Engineer: The target is an EAL domain-containing protein from Rhodocyclales, and the binder is a 72-residue minibinder. The site is chemically mixed. Target Leu201, Phe218, Ala226, Ile230 and Leu237 offer greasy surface, Lys205, Arg206 and Arg232 carry positive charge, Glu240 is negative, and the loop from Gly195 to Ser200 exposes polar backbone. A binder has to satisfy all of that at once. These are the sequences.

Target: MHTTHNPPESSHRWNRRRSARRGRGVHQATDATIRSHLYIGRDLRRALEHQEFVLHYQPEIDTGTGHTVAAEALIRWRHPQRGMIGPDTFIPAAEHVGLIGRIGQWALETACAQLHAWRAAGHDLRVAVNFSVEQLRRHDIADTVAHTLKRFDLRPDDLVVEITESICMHAHDRARESLARLARLGVRLAIDDFGTGYSSLSYLKRMPIRILKIDRSFVVDLADAANATIVRNIISLAHELDLTVIVEGVETEAQHELLRVMGCDVVQGYLVGKGLPPALFHDAFLAPRQHAIVGQERV
Starting binder: MEFEPVDPDELSEDERRNARVLPLAVDESDLEEDERLIEKFAERFERSGLRVRYTREGGLIELFITPKRRRR

Structure prediction before any mutation:
């Protein structure tokens, strides 16, 4: 199951847009076959062996100071024939063929190596990495994370592990134990996509979660007074639970100012910057000068 | 204040079409605390000028949040 297994969010007007469909065409036919999970799975194994994955990094900016406090590592697949492929296209296939754990481990190691290089250059920030349920089910994931952090001379507090709301709320047995062990190690845990699934507030209170990320679907209509009130109250609730709040999808100065007044701690989105390769991230968000934000994205 | 669930069929047309829906859950192992937190959250929305109704199916709750009756 790995993919989509429930949570059912049916009657929502504020759902994120859904992913694209696959073409089918029939044989074209061959094209549909080429796009099968099996075809992409063989390409994925080659990608791991031939260094076709890269990480781009998106800044997380303190809402009040404008400083970059973290970089979220975003995996990309530089396919030799198809060009840059985003994770929505290949992660389901990676889950289906059992490669998501290896890809996740590669992403963890690569992000930690990158943070080590930024720290050696004098920059102080954290790196955030998305974990799959497969990684959390591994008995040794906390030991693996500890080893990776030590290998790159990082403290556990330098790493934020992001998990989706669904993974957090449906964690059983091994995954729940893994989250507790990661937290005891000192790694920060963040829940991503909050508000898109069924969360128990008391469970959130008991979990060793430190960060709550509010999905961009809440930000799209911040000019609507009802939506703004909802977001303000979610931020207040998170603070009552001693959580730091990150809001995703901030694209305008008006949105940023509203979130600042509401007490949002950190923002992310195209207003402050999109995901960039590490050298460009450094130049745009870490260099000694002001974090001058690049204007619009480019395609 | 007593906070009672409604049947989905009791939601008005405006609520069905225009509410922001916030899904929440009640954890069986901490039922009283979840209910208290959800009620507190709903009260905050109402003090902020919103109307909150909710449906409940077992441990799953959906809050339907709309502006208080106004002209729109």
């Amino acid at each position: 199951m790995h993919t989509t297994h429930n949570p059912p969010e049916s009657s929502h007007r504020w759902n994120r847009r859904r992913s694209a469909r696959r073409g089918r065409g029939v044989h074209q036919a061959t094209d549909a076959t080429i796009r099968s999970h099996l075809y992409i799975g063989r390409d994925l194994r080659r990608a791991l062996e031939h260094q076709e994955f890269v990480l781009h990094y998106q800044p997380e900016i303190d809402t009040g100071t404008g400083h970059t406090v973290a970089a979220e590592a975003l995996i990309r697949w530089r396919h030799p024939q198809r060009g840059m492929i985003g994770p929505d296209t290949f992660i389901p296939a990676a889950e289906h063929v059992g490669l998501i754990g290896r890809i996740g481990q590669w992403a963890l190691e690569t992000a930690c190596a990158q943070l080590h290089a930024w720290r050696a250059a004098g920059h102080d920030l954290r790196v955030a990495v998305n974990f799959s349920v497969e990684q959390l089910r591994r008995h040794d994931i906390a030991d693996t994370v500890a080893h990776t952090l030590k290998r790159f001379d990082l403290r556990p507090d330098d790493l934020v592990v992001e998990i989706t709301e669904s993974i957090c709320m449906h964690a059983h047995d091994r995954a729940r134990e893994s989250l507790a062990r990661l937290a005891r190690l000192g790694v920060r845990l963040a829940i991503d996509d909050f508000g898109t699934g069924y969360s128990s507030l008391s469970y959130l209170k008991r979990m060793p979660i430190r960060i709550l990320k509010i999905d961009r679907s809440f930000v799209v209509d911040l000019a609507d007074a009802a939506n703004a009130t909802i977001v303000r109250n979610i931020i207040s609730l998170a603070h009552e639970l001693d959580l730091t709040v990150i809001v995703e999808g901030v694209e305008t100065e008006a949105q940023h100012e509203l979130l600042r007044v509401m007490g949002c701690d950190v923002v992310q989105g195209y207003l402050v910057g999109k995901g960039l390769p590490p050298a460009l991230f450094h130049d745009a968000f870490l260099a000694p000068r002001q974090h001058a934000i690049v204007g619009q994205e480019r395609v | 204040m007593e906070f009672e669930p409604v049947d989905p069929d009791e939601l008005s047309e405006d609520e069905r079409r225009n509410a922001r829906v916030l899904p929440l859950a009640v954890d069986e192992s901490d039922l009283e605390e979840d209910e208290r937190l959800i009620e507190k959250f709903a009260e905050r929305f109402e003090r902020s000028g919103l109307r909150v109704r909710y449906t409940r199916e077992g441990g799953l709750i959906e809050l339907f949040i709309t502006p208080k009756r106004r002209r729109r």

Analyst: One caution applies throughout: the structures and the binding outcomes here are all computed predictions, and nothing has been measured at the bench. The starting binder is the first parent sequence.

Engineer: The first round is Arg17→Trp + Ala25→Ser + Glu62→Lys. Does it make the binder stick better?

Analyst: No, predicted binding gets far worse. On strand 1, Ala25 touches target Tyr198 and Ser200 and pairs backbone to backbone with Ser199. Ser25 keeps that pairing and adds side-chain hydrogen bonds to the backbone of Ser199 and Ser200, but loses the packing. On strand 3, Glu62 hydrogen-bonds to Tyr198, while Lys62 only rests against it. Residue 17 has no steady target contact either way. The lost Tyr198 contacts may contribute, but the three replacements can't be separated. The parent sequence stands.

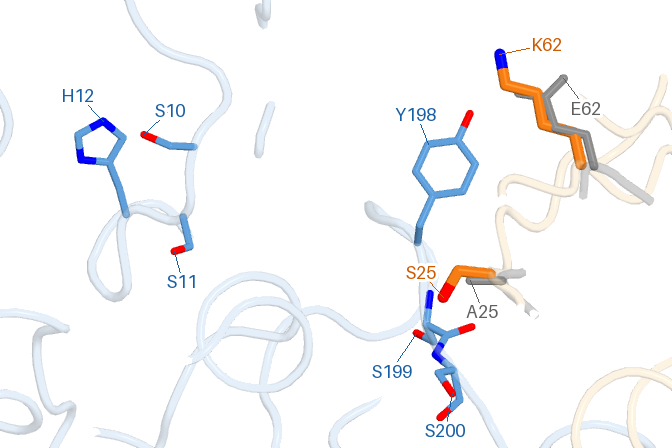
Ala25→Ser and Glu62→Lys, with the old side chains in gray, the new ones in orange and target residues including Tyr198, Ser199 and Ser200 in blue. The close-ups each come from a single predicted structure, whose polar contacts are dashed; only those that persist from model to model count as bonds in the text.

Engineer: How should Arg17→Glu + Arg20→Val + Asp30→His rank against the parent sequence?

Analyst: About level with it, by prediction. On strand 1, Arg20 lies against target Phe218 and Ile230, and the shorter Val20 reaches only Ile230. In the loop before helix 2, Asp30 has a salt bridge with Arg206 and touches Ser202. His30 swaps these for a hydrogen bond and packing on Arg206. Losses and gains may roughly cancel. The parent sequence is unchanged.

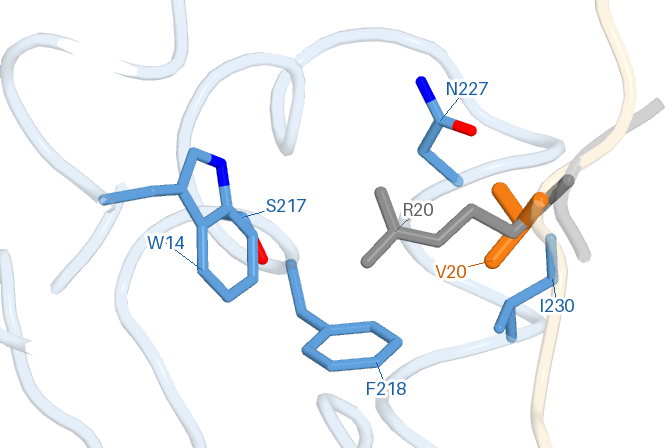
Arg20→Val beside target Phe218 and Ile230.

Engineer: Can Arg17→Glu + Arg44→Asp + Leu60→Lys out-bind it?

Analyst: Yes, it is predicted to bind better, and all three replacements carry forward. The contacts don't readily say why. On helix 2, Arg44 has a salt bridge with target Glu240, whereas Asp44 puts a like charge nearby. On strand 3, Lys60 still packs against Tyr198, as Leu60 did, and Glu17 touches nothing steadily. Elsewhere, binder Leu22 gains contact with Phe218, Ala25 with Ser199 and Asp30 with Arg206. None of the three can be singled out for credit.

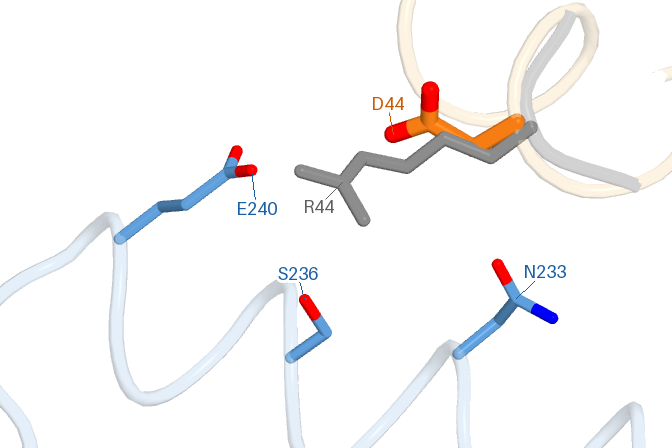
Arg44→Asp near target Asn233, Ser236 and Glu240.

Engineer: With those in the parent sequence, does Pro23→Gln + Leu24→Ala + Arg36→Gln improve binding?

Analyst: No, the prediction is far worse, and the model can't place this variant with confidence, so its new contacts are unreadable. In the parent sequence, strand 1 lays Pro23 against target Gly195, Gly197 and Tyr198, and Leu24 against Leu201. Gln23 is polar and Ala24 is small, so lost greasy contact is a plausible reason. Arg36, on helix 2, sits near the like-charged Lys205, so removing its charge might have been expected to help. The parent sequence stays.

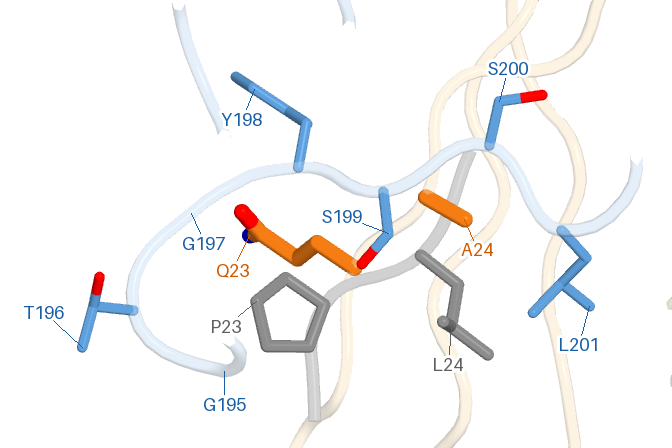
Pro23→Gln and Leu24→Ala along the target loop from Gly195 to Leu201.

Engineer: Where does Asp34→His + Ile65→Phe + Pro67→Met rank?

Analyst: Far below the parent sequence, again as a prediction without a trustworthy pose. On helix 2, Asp34 hydrogen-bonds to target Ser200 and Ser202 and to the backbone of Leu201 and Ser202. On strand 3, Ile65 covers Ile230 and Pro67 covers Ala226. His34 lacks aspartate's full negative charge, which may weaken that network, but the two strand changes could matter as much. Nothing is carried forward.

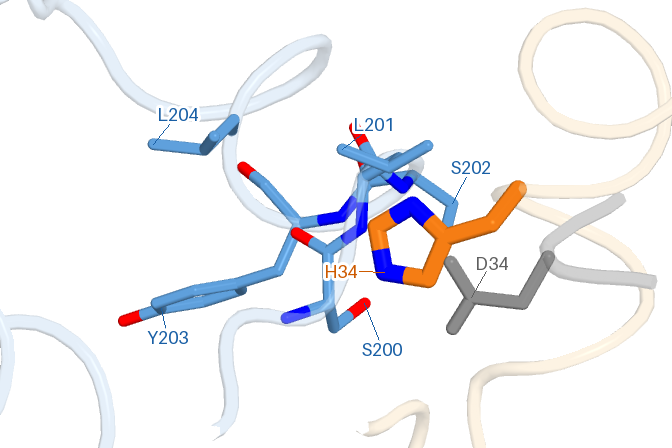
Asp34→His near target Ser200, Leu201 and Ser202, with the variant laid onto the parent's pose.

Engineer: Can Asp27→Asn + Asp30→Asn + Lys40→Pro do better than the parent sequence?

Analyst: No, it falls far short in the predictions, and its pose is uncertain too. Loop residues Asp27 and Asp30 both form salt bridges with target Arg206, and Lys40 on helix 2 forms one with Glu240. Asparagine and proline are uncharged, so all three charge pairs are forfeited. Proline also tends to disrupt helices. Either effect could explain the drop, and the parent sequence holds.

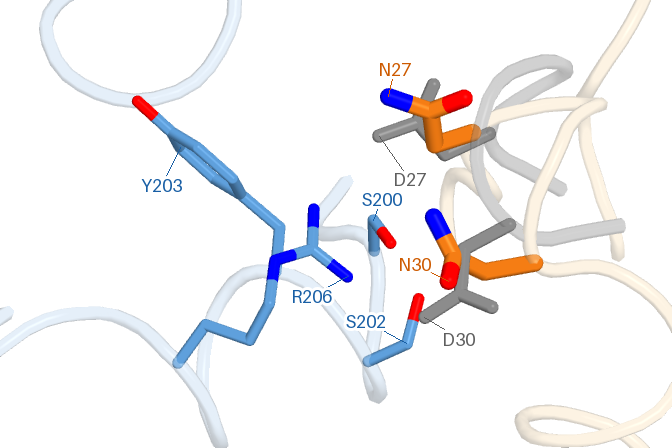
Asp27→Asn and Asp30→Asn near target Arg206.

Engineer: Does Asp30→His + Phe41→Leu + Ser48→Asp strengthen binding?

Analyst: Yes, predicted binding improves, and all three join the parent sequence. His30 trades the salt bridge with target Arg206 for a hydrogen bond. On helix 2, Phe41 spans Asn233, Ile234 and Leu237, while the smaller Leu41 keeps only Leu237. Further along that helix, Ser48 hydrogen-bonds to Asn233. Asp48 keeps that bond, adds a salt bridge with Arg232 and touches Thr229. The new charge pair is the likeliest gain, though no variant isolates it.

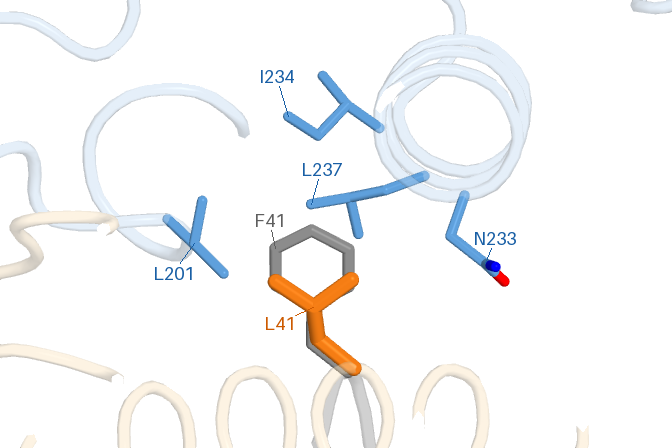
Phe41→Leu near target Asn233, Ile234 and Leu237.

Engineer: How does Arg20→Gly + Glu33→Gln + Asp34→Gln rank against that new parent?

Analyst: Far below it, by prediction, with no reliable pose to inspect. Arg20 now hydrogen-bonds to the backbone of target Ser217 as well as lying against Phe218 and Ile230, and glycine has no side chain to do either. On helix 2, Glu33 pairs with Lys205 and Asp34 holds the Ser200 to Ser202 stretch. Glutamine is polar but uncharged, so the Lys205 salt bridge cannot survive. The shares of blame are unknown, and the parent sequence remains.

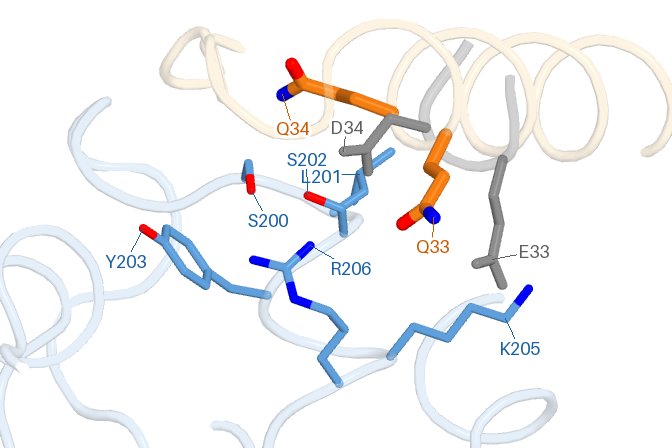
Glu33→Gln and Asp34→Gln near target Ser200, Ser202 and Lys205.

Engineer: Can Ala25→Gly + Leu37→Glu + Pro67→Arg out-bind the parent sequence?

Analyst: No, it is predicted to be far weaker, and the binder shifts on the target. Gly25 keeps the backbone pairing with Ser199 but loses the packing on Tyr198, Ser199 and Ser200. On helix 2, Leu37 covers Leu201 and Ser202. Glu37 still touches Leu201 and gains a salt bridge with Lys205, while Arg67 gains one with Asp224. Those new charge pairs evidently don't compensate, perhaps because greasy contact is lost. The parent sequence is kept.

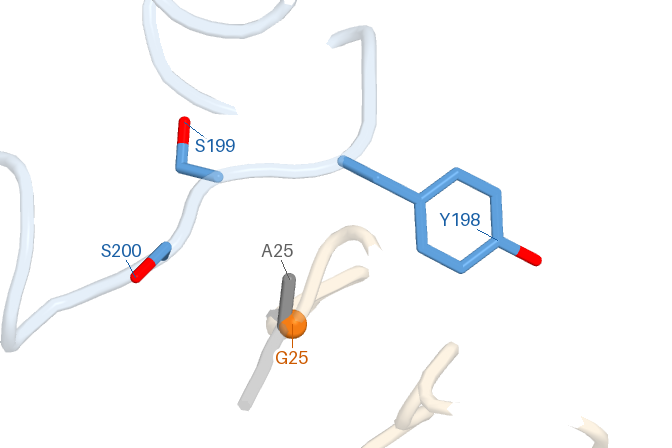
Ala25→Gly beside target Tyr198, Ser199 and Ser200.

Engineer: Does Arg20→Lys + His30→Trp + Ile38→Leu help?

Analyst: No, predicted binding gets worse. Lys20 keeps its positive charge and its contact with target Ile230, but loses Phe218 and the hydrogen bond to the Ser217 backbone. Trp30 packs on Ser202 and Arg206 without His30's hydrogen bond to Arg206. Residue 38, on helix 2, has at most a glancing contact with Leu201. Asp27's salt bridge with Arg206 also disappears, although Glu33 gains one there. Fewer polar contacts may be the cost, and the parent sequence stays put.

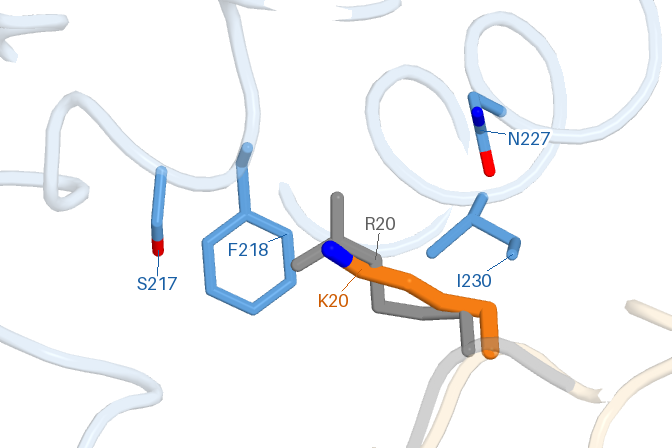
Arg20→Lys near target Ser217, Phe218 and Ile230.

Engineer: And the ranking of Arg20→Ile + Asp48→Leu + Leu50→Phe?

Analyst: Far below the parent sequence in the predictions. Ile20 touches target Asn227 and Ile230 but gives up Phe218 and the Ser217 hydrogen bond. Leu48 still meets Thr229, yet loses the salt bridge with Arg232 and the hydrogen bond to Asn233. On strand 2, Phe50 keeps Ala226 and Thr229 and adds Ile230. That extra greasy contact doesn't rescue the design, and a nonpolar leucine facing Arg232 is one plausible reason. None of these is adopted.

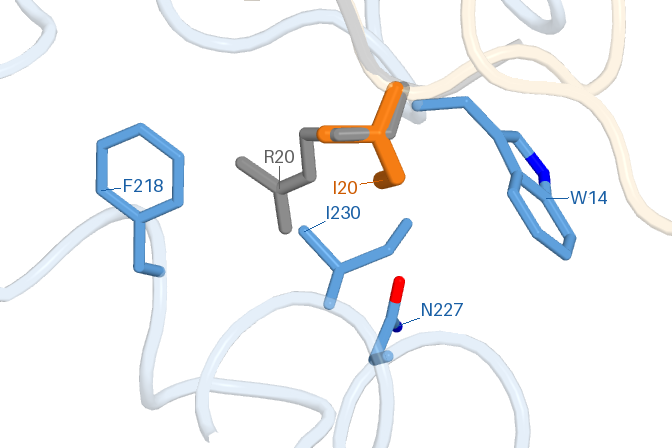
Arg20→Ile near target Phe218, Asn227 and Ile230, with the old binder laid onto the new pose.

Engineer: Can His30→Tyr + Glu33→Tyr + Lys60→Asp beat the parent sequence?

Analyst: No, it is predicted to bind worse. Tyr30 still packs on target Arg206 but loses the hydrogen bond. Tyr33 keeps Ser202 and replaces the salt bridge to Lys205 with a hydrogen bond. Asp60 still touches Tyr198, and Asp34 loses its packing on Ser200. Losing glutamate's charge opposite Lys205 fits the drop, but it isn't isolated. The parent sequence is unchanged.

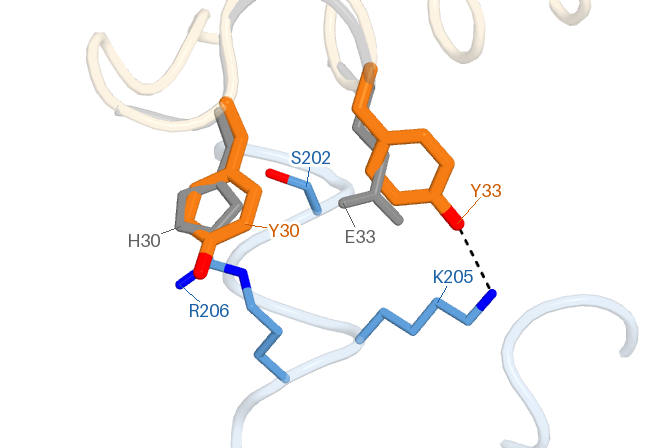
His30→Tyr and Glu33→Tyr near target Ser202, Lys205 and Arg206.

Engineer: Ile38→Leu + Leu41→Val + Leu50→Ile only exchanges greasy residues. Does it improve binding?

Analyst: No, the prediction is far worse. Val41 still touches target Leu237, while Ile50 keeps Thr229 but loses Ala226. Leu38 has no steady contact, and Asp34 stops packing on Ser200. Lys40 even gains packing on Glu240. These contact changes look too small to explain so large a drop, so the cause stays open. The parent sequence survives.

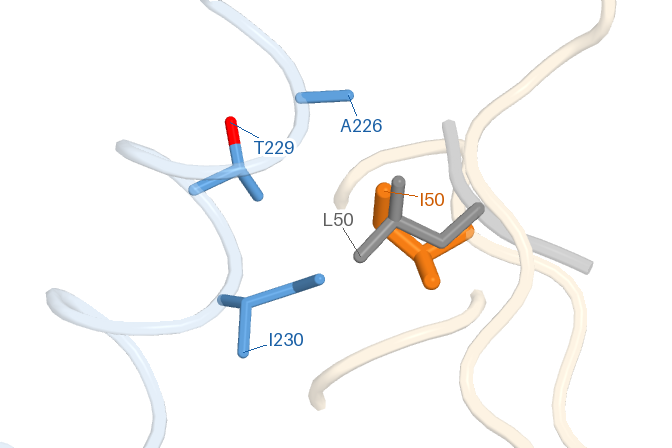
Leu50→Ile near target Ala226, Thr229 and Ile230.

Engineer: How does Glu33→Pro + Asp34→Glu + Glu62→Ser rank?

Analyst: Below the parent sequence, as predicted. Pro33 loses the salt bridge with target Lys205 and nearly all contact with Ser202. Glu34 keeps its charge and most of the hydrogen bonds, but not the one to the Ser202 side chain. Ser62 still hydrogen-bonds to Tyr198 without packing on it. The missing charge at position 33 is a reasonable suspect, not a proven one. No replacement is kept.

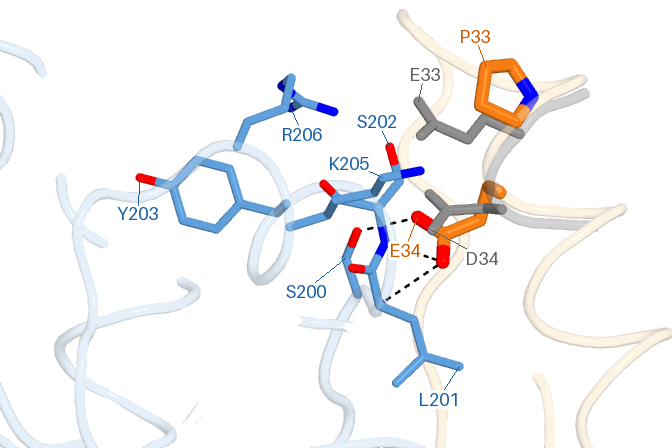
Glu33→Pro and Asp34→Glu near target Ser200, Ser202 and Lys205.

Engineer: Which design finishes on top, then?

Analyst: The parent sequence carrying Arg17→Glu, Asp30→His, Phe41→Leu, Arg44→Asp, Ser48→Asp and Leu60→Lys. It is predicted to bind far better than the starting binder, with a confidently modelled interface.

Final binder: MEFEPVDPDELSEDERENARVLPLAVDESHLEEDERLIEKLAEDFERDGLRVRYTREGGKIELFITPKRRRR

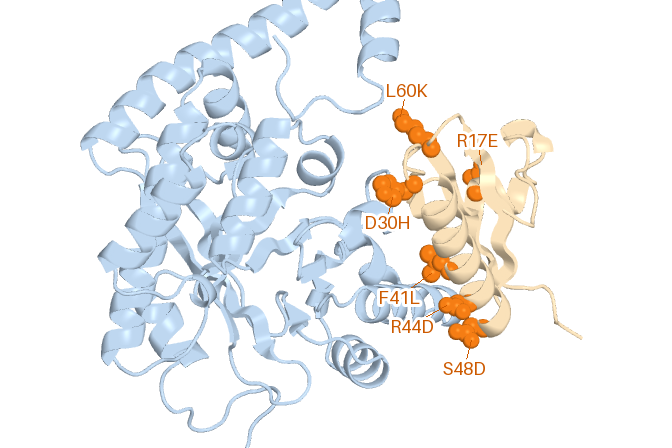
The whole final complex, with the target in pale blue, the binder in pale orange and the side chains that differ from the start shown as orange spheres.

Engineer: What does this target want from a binder?

Analyst: The predictions favor acids on helix 2 facing the target's polar and basic patch: Glu33 toward Lys205, Asp34 along Ser200 to Ser202, and Asp48 toward Arg232. Every round that changes 33 or 34 loses, even when Glu34 keeps the charge, though always alongside other edits. Near Arg206, they favor Asp27 with His30. Asn30, Trp30 and Tyr30 all appear in losing rounds.

Strand 1 seems to need Pro23, Leu24 and a small Ala25 against the loop and Leu201. Arg20 looks useful for reaching Ser217 and Phe218, but Val20 sits in a level round, so that need is less certain. Leu37, Leu41, Leu50, Ile65 and Pro67 supply greasy cover, and Glu62 serves Tyr198. Lys60 and Asp44 arrive in a winning round without a clear contact-based reason.

What to avoid, on these predictions, is stripping charge from the acids facing Lys205, Arg206 and Arg232, putting a charge at position 37, or assuming that one greasy residue can stand in for another. Because replacements always come in groups, each of these is a lead to test singly.